Target, a DUF1922 domain-containing protein from Methanomicrobiaceae: MYLILKCPGCSTFTYVDKYSPQRLCPQCGEIIDVAGATIYLEVSDYRLAESIIAELKKYLTAQKRKDLTEEEREQIRKEYAEWMKQTLLNPEKSNDSKKMTKIIES

Starting binder, a nanobody (VHH): DVQLVESGGGLVQAGGSLRLSCAASGFTLGSYGMYWGRQAPGKGREWVSGIIALIPVTAYASSVKGRFTISRDNAKNTLYLQMNNLKPEDTALYYCAKSDVRGGSGSLYWGQGTQVTVSS

A model of the two together, with the target as the first chain:
Amino acid sequence: MYLILKCPGCSTFTYVDKYSPQRLCPQCGEIIDVAGATIYLEVSDYRLAESIIAELKKYLTAQKRKDLTEEEREQIRKEYAEWMKQTLLNPEKSNDSKKMTKIIES
Amino acid sequence: DVQLVESGGGLVQAGGSLRLSCAASGFTLGSYGMYWGRQAPGKGREWVSGIIALIPVTAYASSVKGRFTISRDNAKNTLYLQMNNLKPEDTALYYCAKSDVRGGSGSLYWGQGTQVTVSS
């Protein structure tokens, strides 16, 4: 599981392994204190995390903004949760979250 | 009133391409998660692709990955599905759907569908 967050030290968008004992920011090199960080989403695949970060940066740049509002963050969390539920309702698969991860690479 | 109107289906030979459109009215398309689903004759409805609200992060069923591309044009309030390298097993009635998580229930609103028939 990976946490998509904004580094408290340098404000870059990045992701960390939720269960890793050491969580370093790839931009500034500091240890990320997850308790002090804004968590955007929790996802099962780092490639999905990279895609979400890329699209988030593009959206904010186009809007000339530095961050989402808390309302927008909560909407993204709710839409992602609904999306995961819909993939589980696909009659062929009970483990669609793992297949979703591979699909999103495109 | 919320309305979803699919178009762009048709008869196409295997290996061909089609682009489906889903014209939305009664809501701002980019503010909601949007999906494509399909139903082949004698089968249940299958989820095909989705795109998240606000940011255009996309997902695909494994059977269509690398061949299909979901996109949206917020200025035209329209969702698209580009289908390339079509196969006979892609033959189905294709539906778009709107998420309703902002309304609280989590159910989907489905369109009427557009038929895609892929001949060998």

The site was largely helical. Binder Tyr35, Trp47 and Ile52 gathered around target Trp83, the CDR2 tip lay against target Tyr59 and Ile76, and CDR1 and CDR3 hydrogen-bonded to target Glu79. Numbering is sequential along each chain and follows no antibody scheme.

All structures and outcomes were computed, not measured. Each candidate was made from and compared with the reference, the best design up to that point.

## Candidate 1: R102T

R102T replaced a CDR3 arginine that grazed target Gln75. This binder was predicted to bind about as strongly as the reference. The pose shifted and Thr102 made no lasting contact, suggesting that the arginine contributed little.

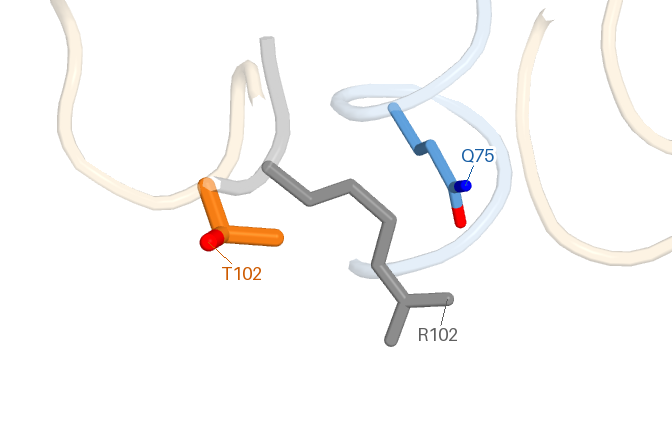
R102T beside target Gln75, with the old side chain gray, the new one orange and target residues blue. Dashes in these pictures mark polar contacts in a single prediction; some don't hold up in repeat predictions, and the text doesn't count them.

## Candidate 2: R102L

R102L put leucine at the same position near target Gln75. Set against the reference, the variant was an equivalent binder in the prediction. Leu102 packed against Gln75 in a shifted pose, while binder Leu108 left target Gln86, possibly an even trade.

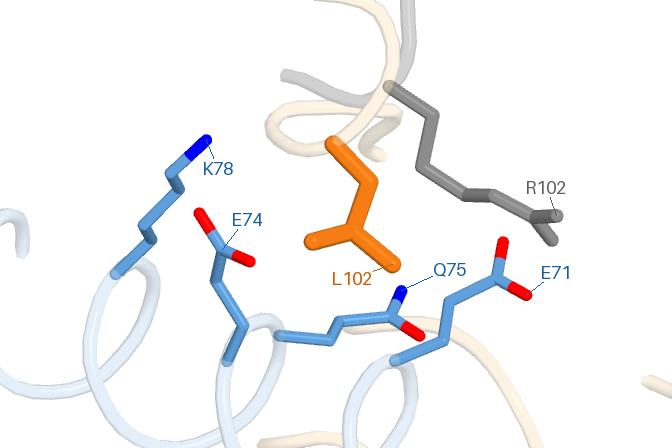
R102L with target Glu71, Glu74, Gln75 and Lys78.

## Candidate 3: Y35F and G50S

Y35F removed the hydroxyl from a CDR1 ring lying against target Trp83 and Gln86, and G50S replaced a CDR2 glycine without stable contacts. The computed result was parity with the reference. Phe35 kept the same partners and Ser50 reached Trp83, so the hydroxyl appeared dispensable in this pairing.

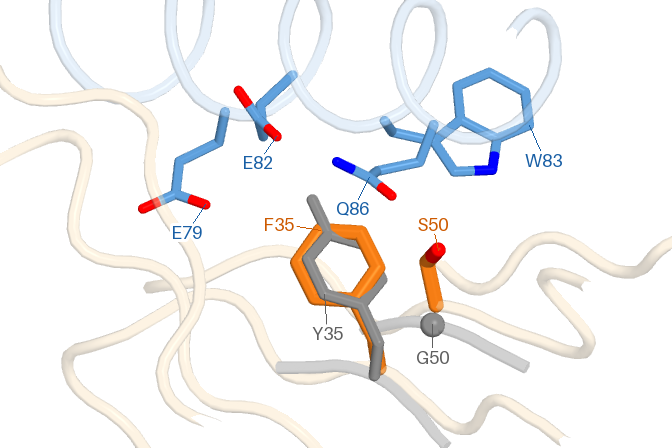
Y35F and G50S with target Glu79, Glu82, Trp83 and Gln86.

## Candidate 4: R102Y

R102Y exchanged the arginine bordering target Gln75 for an aromatic ring. Predicted binding matched the reference. Tyr102 only brushed target Glu71, consistent with a peripheral position.

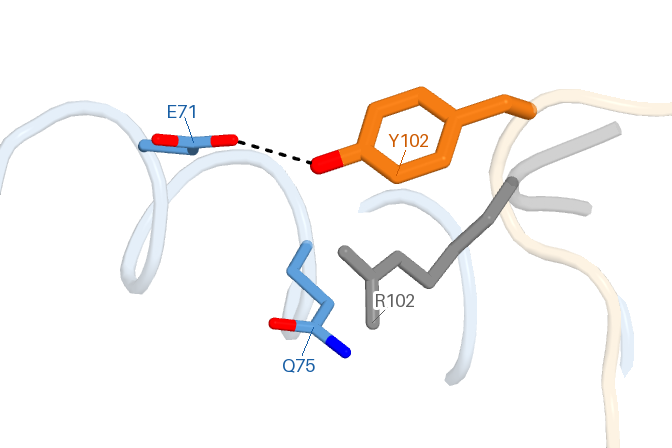
R102Y with target Glu71 and Gln75.

## Candidate 5: L54W and S99R

L54W enlarged a CDR2 leucine resting on target Glu72, Gln75 and Ile76, and S99R replaced a CDR3 serine hydrogen-bonded to target Glu79. The variant was a weaker predicted binder than the reference. It could not be placed reliably. Either bulky residue might have crowded the interface, but their effects were not separated.

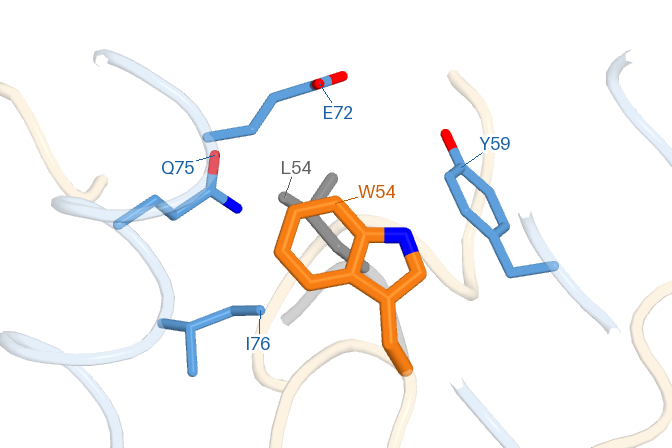
L54W with target Tyr59, Glu72, Gln75 and Ile76.

## Candidate 6: G106N

G106N added a side chain where CDR3 skimmed target Glu82, Lys85 and Gln86. Modelled binding was on a par with the reference. Asn106 found no steady partner, suggesting that its amide added little.

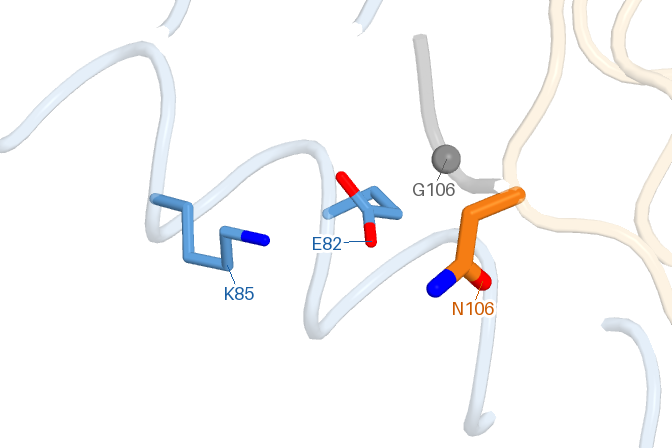
G106N with target Glu82 and Lys85.

## Candidate 7: I52L

I52L moved the branch point of a CDR2 side chain packed against target Trp83. This binder was predicted to bind more strongly and became the reference. Leu52 touched both Trp83 and target Glu79, and binder Leu54 gained target Tyr59, although some contacts with target Gln75 and Glu55 disappeared. Because the residues are similarly hydrophobic isomers, shape probably made the difference.

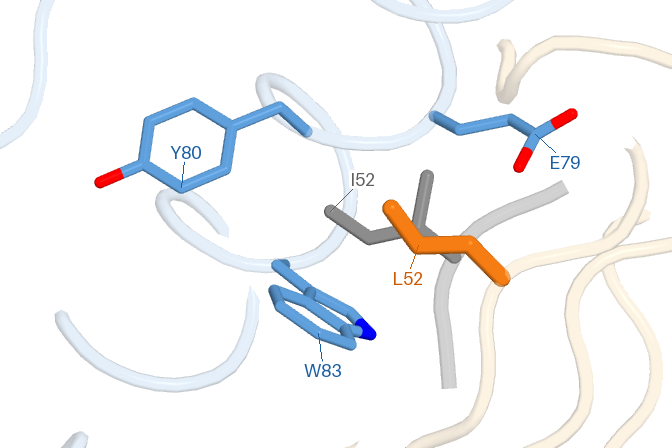
I52L with target Glu79, Tyr80 and Trp83.

## Candidate 8: V101I

V101I lengthened a CDR3 valine that had no persistent contact in the new reference. The variant was computed to be an equivalent binder. Ile101 merely grazed target Glu79, so the added carbon probably buried little surface.

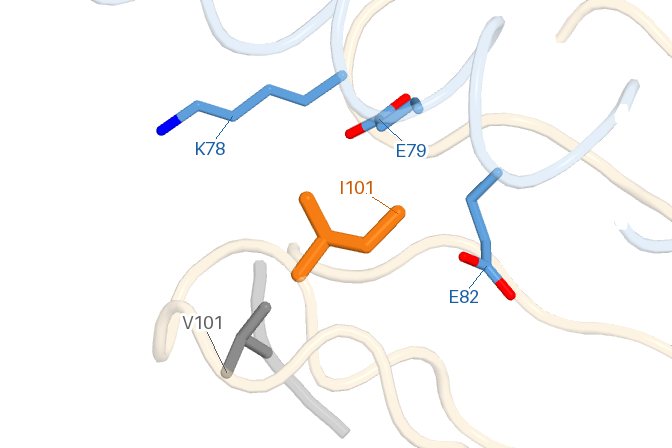
V101I with target Lys78, Glu79 and Glu82.

## Candidate 9: A59F

A59F placed a ring where a CDR2 alanine met target Trp83. The predicted result was parity with the reference. Phe59 reached target Leu48, Tyr80 and Trp83, but the pose moved and binder Leu52 lost Trp83. The new packing may simply have replaced the old.

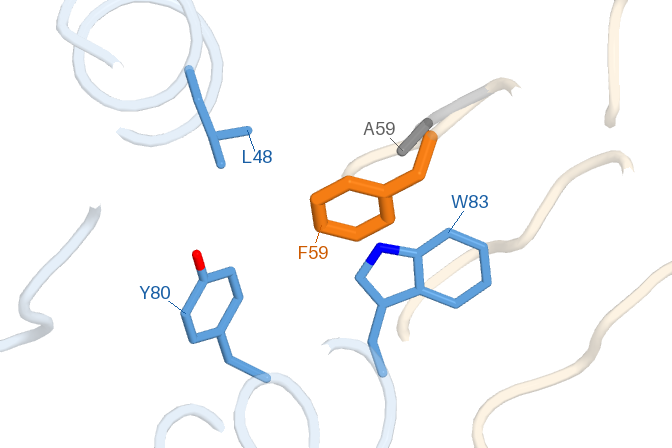
A59F with target Leu48, Tyr80 and Trp83, the old binder superposed on the new pose.

## Candidate 10: G103Y

G103Y replaced a CDR3 glycine in faint contact with target Lys78. This binder was expected to bind about as well as the reference. Tyr103 did not settle against the target and probably remained exposed to solvent.

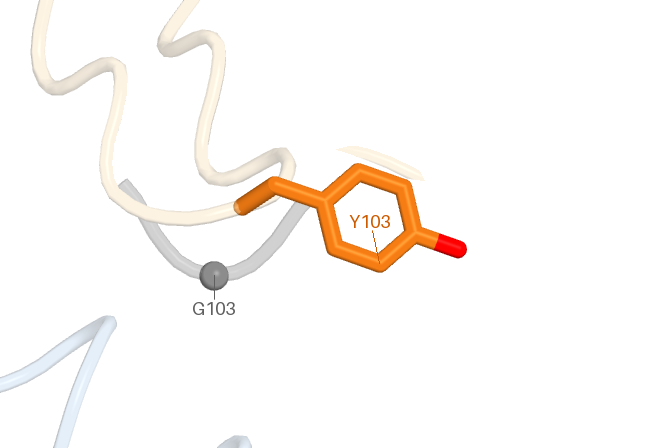
G103Y, with the old binder superposed on the new pose and no target residue near enough to draw.

## Candidate 11: L52Q

L52Q introduced an amide where leucine lay against target Glu79 and Trp83. Set against the reference, the variant was a weaker binder in the prediction. Gln52 retained those partners and hydrogen-bonded to the Glu79 backbone, but the pose shifted and binder Trp47 lost its backbone hydrogen bond to target Asn90. The new bond probably did not repay the cost of stripping water from a polar group.

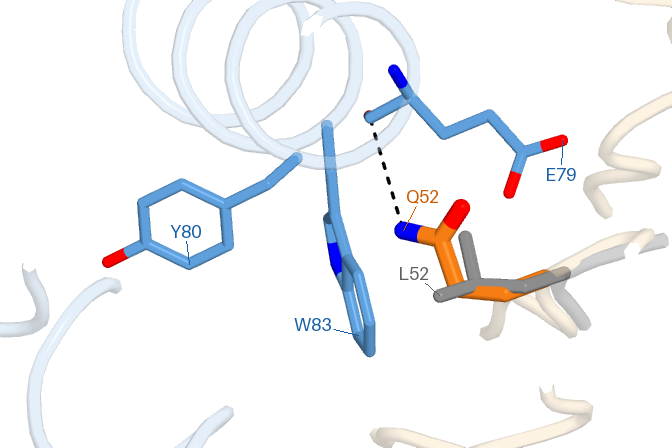
L52Q with target Glu79, Tyr80 and Trp83.

## Candidate 12: A53K and A59R

A53K and A59R put long, positively charged side chains into CDR2, where Ala53 made a backbone hydrogen bond to target Glu79 and Ala59 touched target Trp83. The result was a large predicted loss relative to the reference. No dependable binding mode emerged. Crowding or buried charge was plausible at either position, although bulk alone had been tolerated at 59.

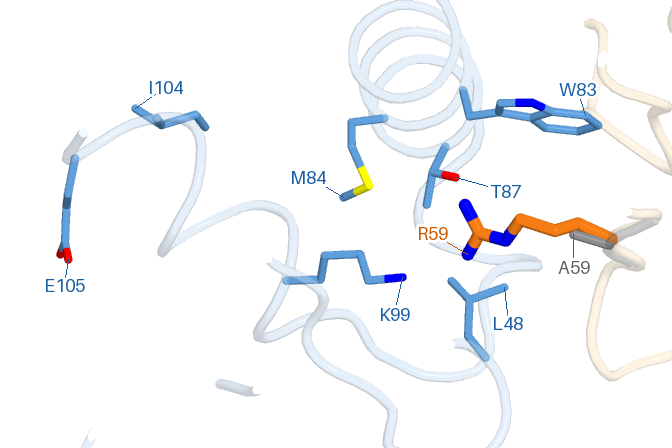
A59R with target Leu48, Trp83, Met84, Thr87, Lys99, Ile104 and Glu105.

## Candidate 13: L54N

L54N replaced a leucine that packed among target Tyr59, Leu68, Glu72 and Ile76 while its backbone hydrogen-bonded to target Glu79. This binder was predicted to bind far more weakly than the reference. Its placement was uncertain, but a shorter, polar side chain was probably ill suited to this largely hydrophobic patch.

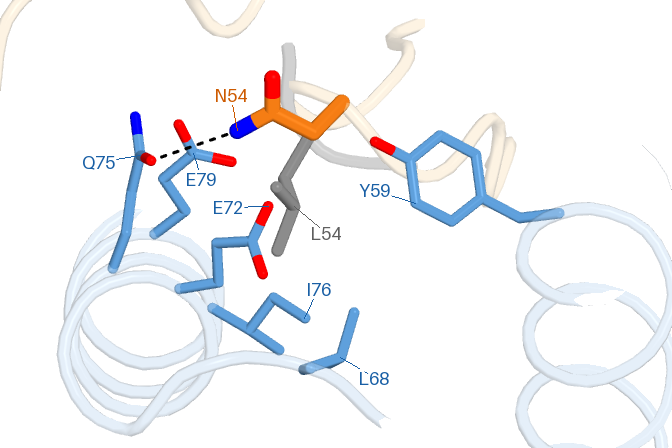
L54N with target Tyr59, Leu68, Glu72, Gln75, Ile76 and Glu79.

## Candidate 14: S99A

S99A removed the hydroxyl from a CDR3 serine that no longer held a steady target contact. The variant was a far stronger predicted binder and became the reference. Ala99 only brushed target Glu79 and Glu82, but the backbones of binder Ser31 and Gly33 gained hydrogen bonds to target Gln75 and Glu79, respectively. Binder Trp47 exchanged target Asn90 and Ile103 for Trp83. Removing a poorly satisfied hydroxyl may have let CDR1 settle against the helix.

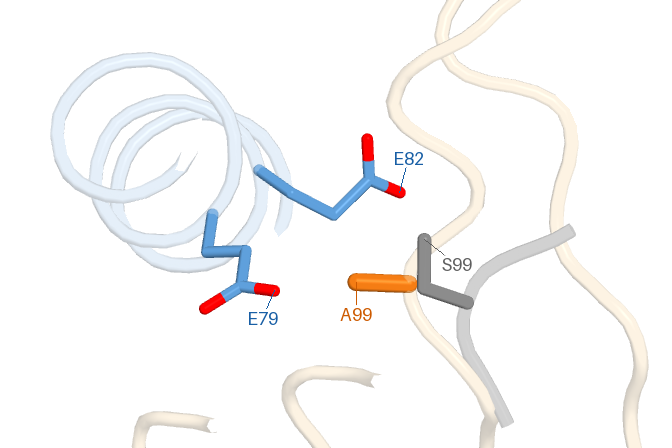
S99A with target Glu79 and Glu82.

## Candidate 15: A53G and G106S

A53G trimmed the CDR2 residue whose backbone bonded to target Glu79, and G106S altered a CDR3 glycine grazing target Glu82. The computed result was a gain in binding, and both substitutions entered the reference. Each position kept its contact, while framework Lys65 of the binder newly met the target's Ser106. Glycine may have eased the CDR2 turn, but the local contacts did not explain the gain, and neither substitution was tested alone.

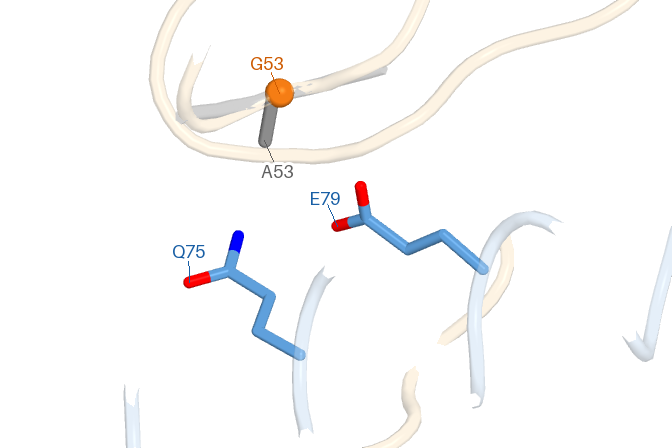
A53G with target Gln75 and Glu79.

## Candidate 16: I51W

I51W enlarged a CDR2 residue in marginal contact with target Trp83. This binder was predicted to bind much more weakly than the reference. Trp51 still only skimmed Trp83, while binder Leu54 lost target Tyr59 and Leu68, and binder Tyr35 lost target Gln86. This position usually faces the nanobody core, so the indole may have distorted the binding surface from behind.

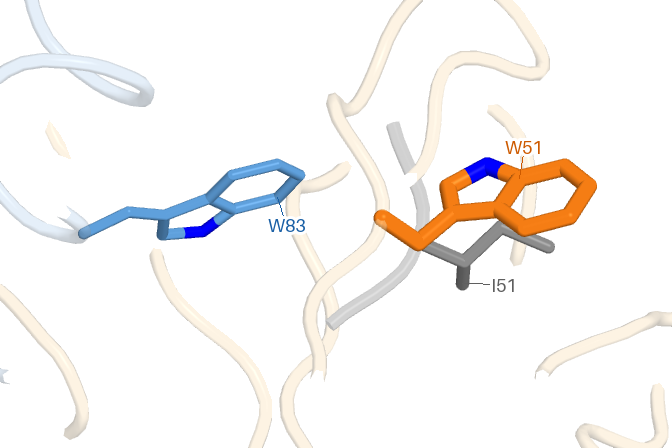
I51W with target Trp83.

## Candidate 17: Y35H

Y35H put a smaller, more polar ring where CDR1 met target Trp83 and Gln86. The variant was modelled as a weaker binder than the reference. His35 kept Trp83 but lost Gln86, and binder Trp47 also left Trp83. Since phenylalanine had preserved the tyrosine's contacts, a larger, less polar ring seemed to suit this position.

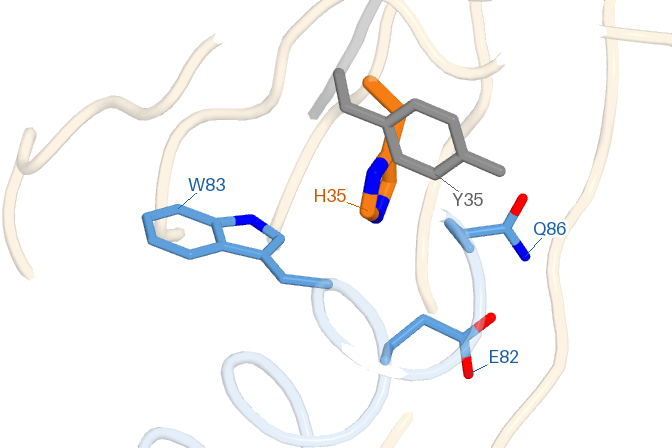
Y35H with target Glu82, Trp83 and Gln86.

## Final design and target preferences

Candidate 15, carrying I52L, A53G, S99A and G106S, was the best overall. It had a well-defined modelled interface and was predicted to bind far more strongly than the starting nanobody.

Final sequence: DVQLVESGGGLVQAGGSLRLSCAASGFTLGSYGMYWGRQAPGKGREWVSGILGLIPVTAYASSVKGRFTISRDNAKNTLYLQMNNLKPEDTALYYCAKADVRGGSSSLYWGQGTQVTVSS

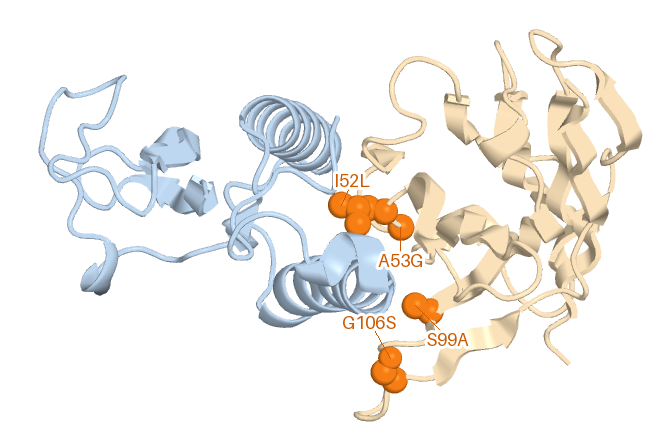
The final complex, with the target pale blue, the binder pale orange and side chains that differ from the start as orange spheres.

The predictions favored hydrophobic packing on either side of target Glu79. Around target Trp83, they favored leucine at binder position 52 and tyrosine, or possibly phenylalanine, at 35, supported by binder Trp47 and Ala59. On the patch formed by target Tyr59, Leu68 and Ile76, they favored leucine at 54. Binder residues 55 to 57 extended the packing, and framework Tyr60, Ser62 and Lys65 hydrogen-bonded to the target's tail, though none of these was varied.

Target Glu79 itself was held by the backbones of binder Gly33 and Gly53, and small residues were favored nearby: alanine at 99, and glycine at 53 when paired with serine at 106. Single substitutions at binder positions 101 to 103 and 106 made little difference. The predictions argued against polar amides at 52 and 54, histidine at 35, tryptophan at 51, and the bulky, positively charged combinations L54W with S99R and A53K with A59R.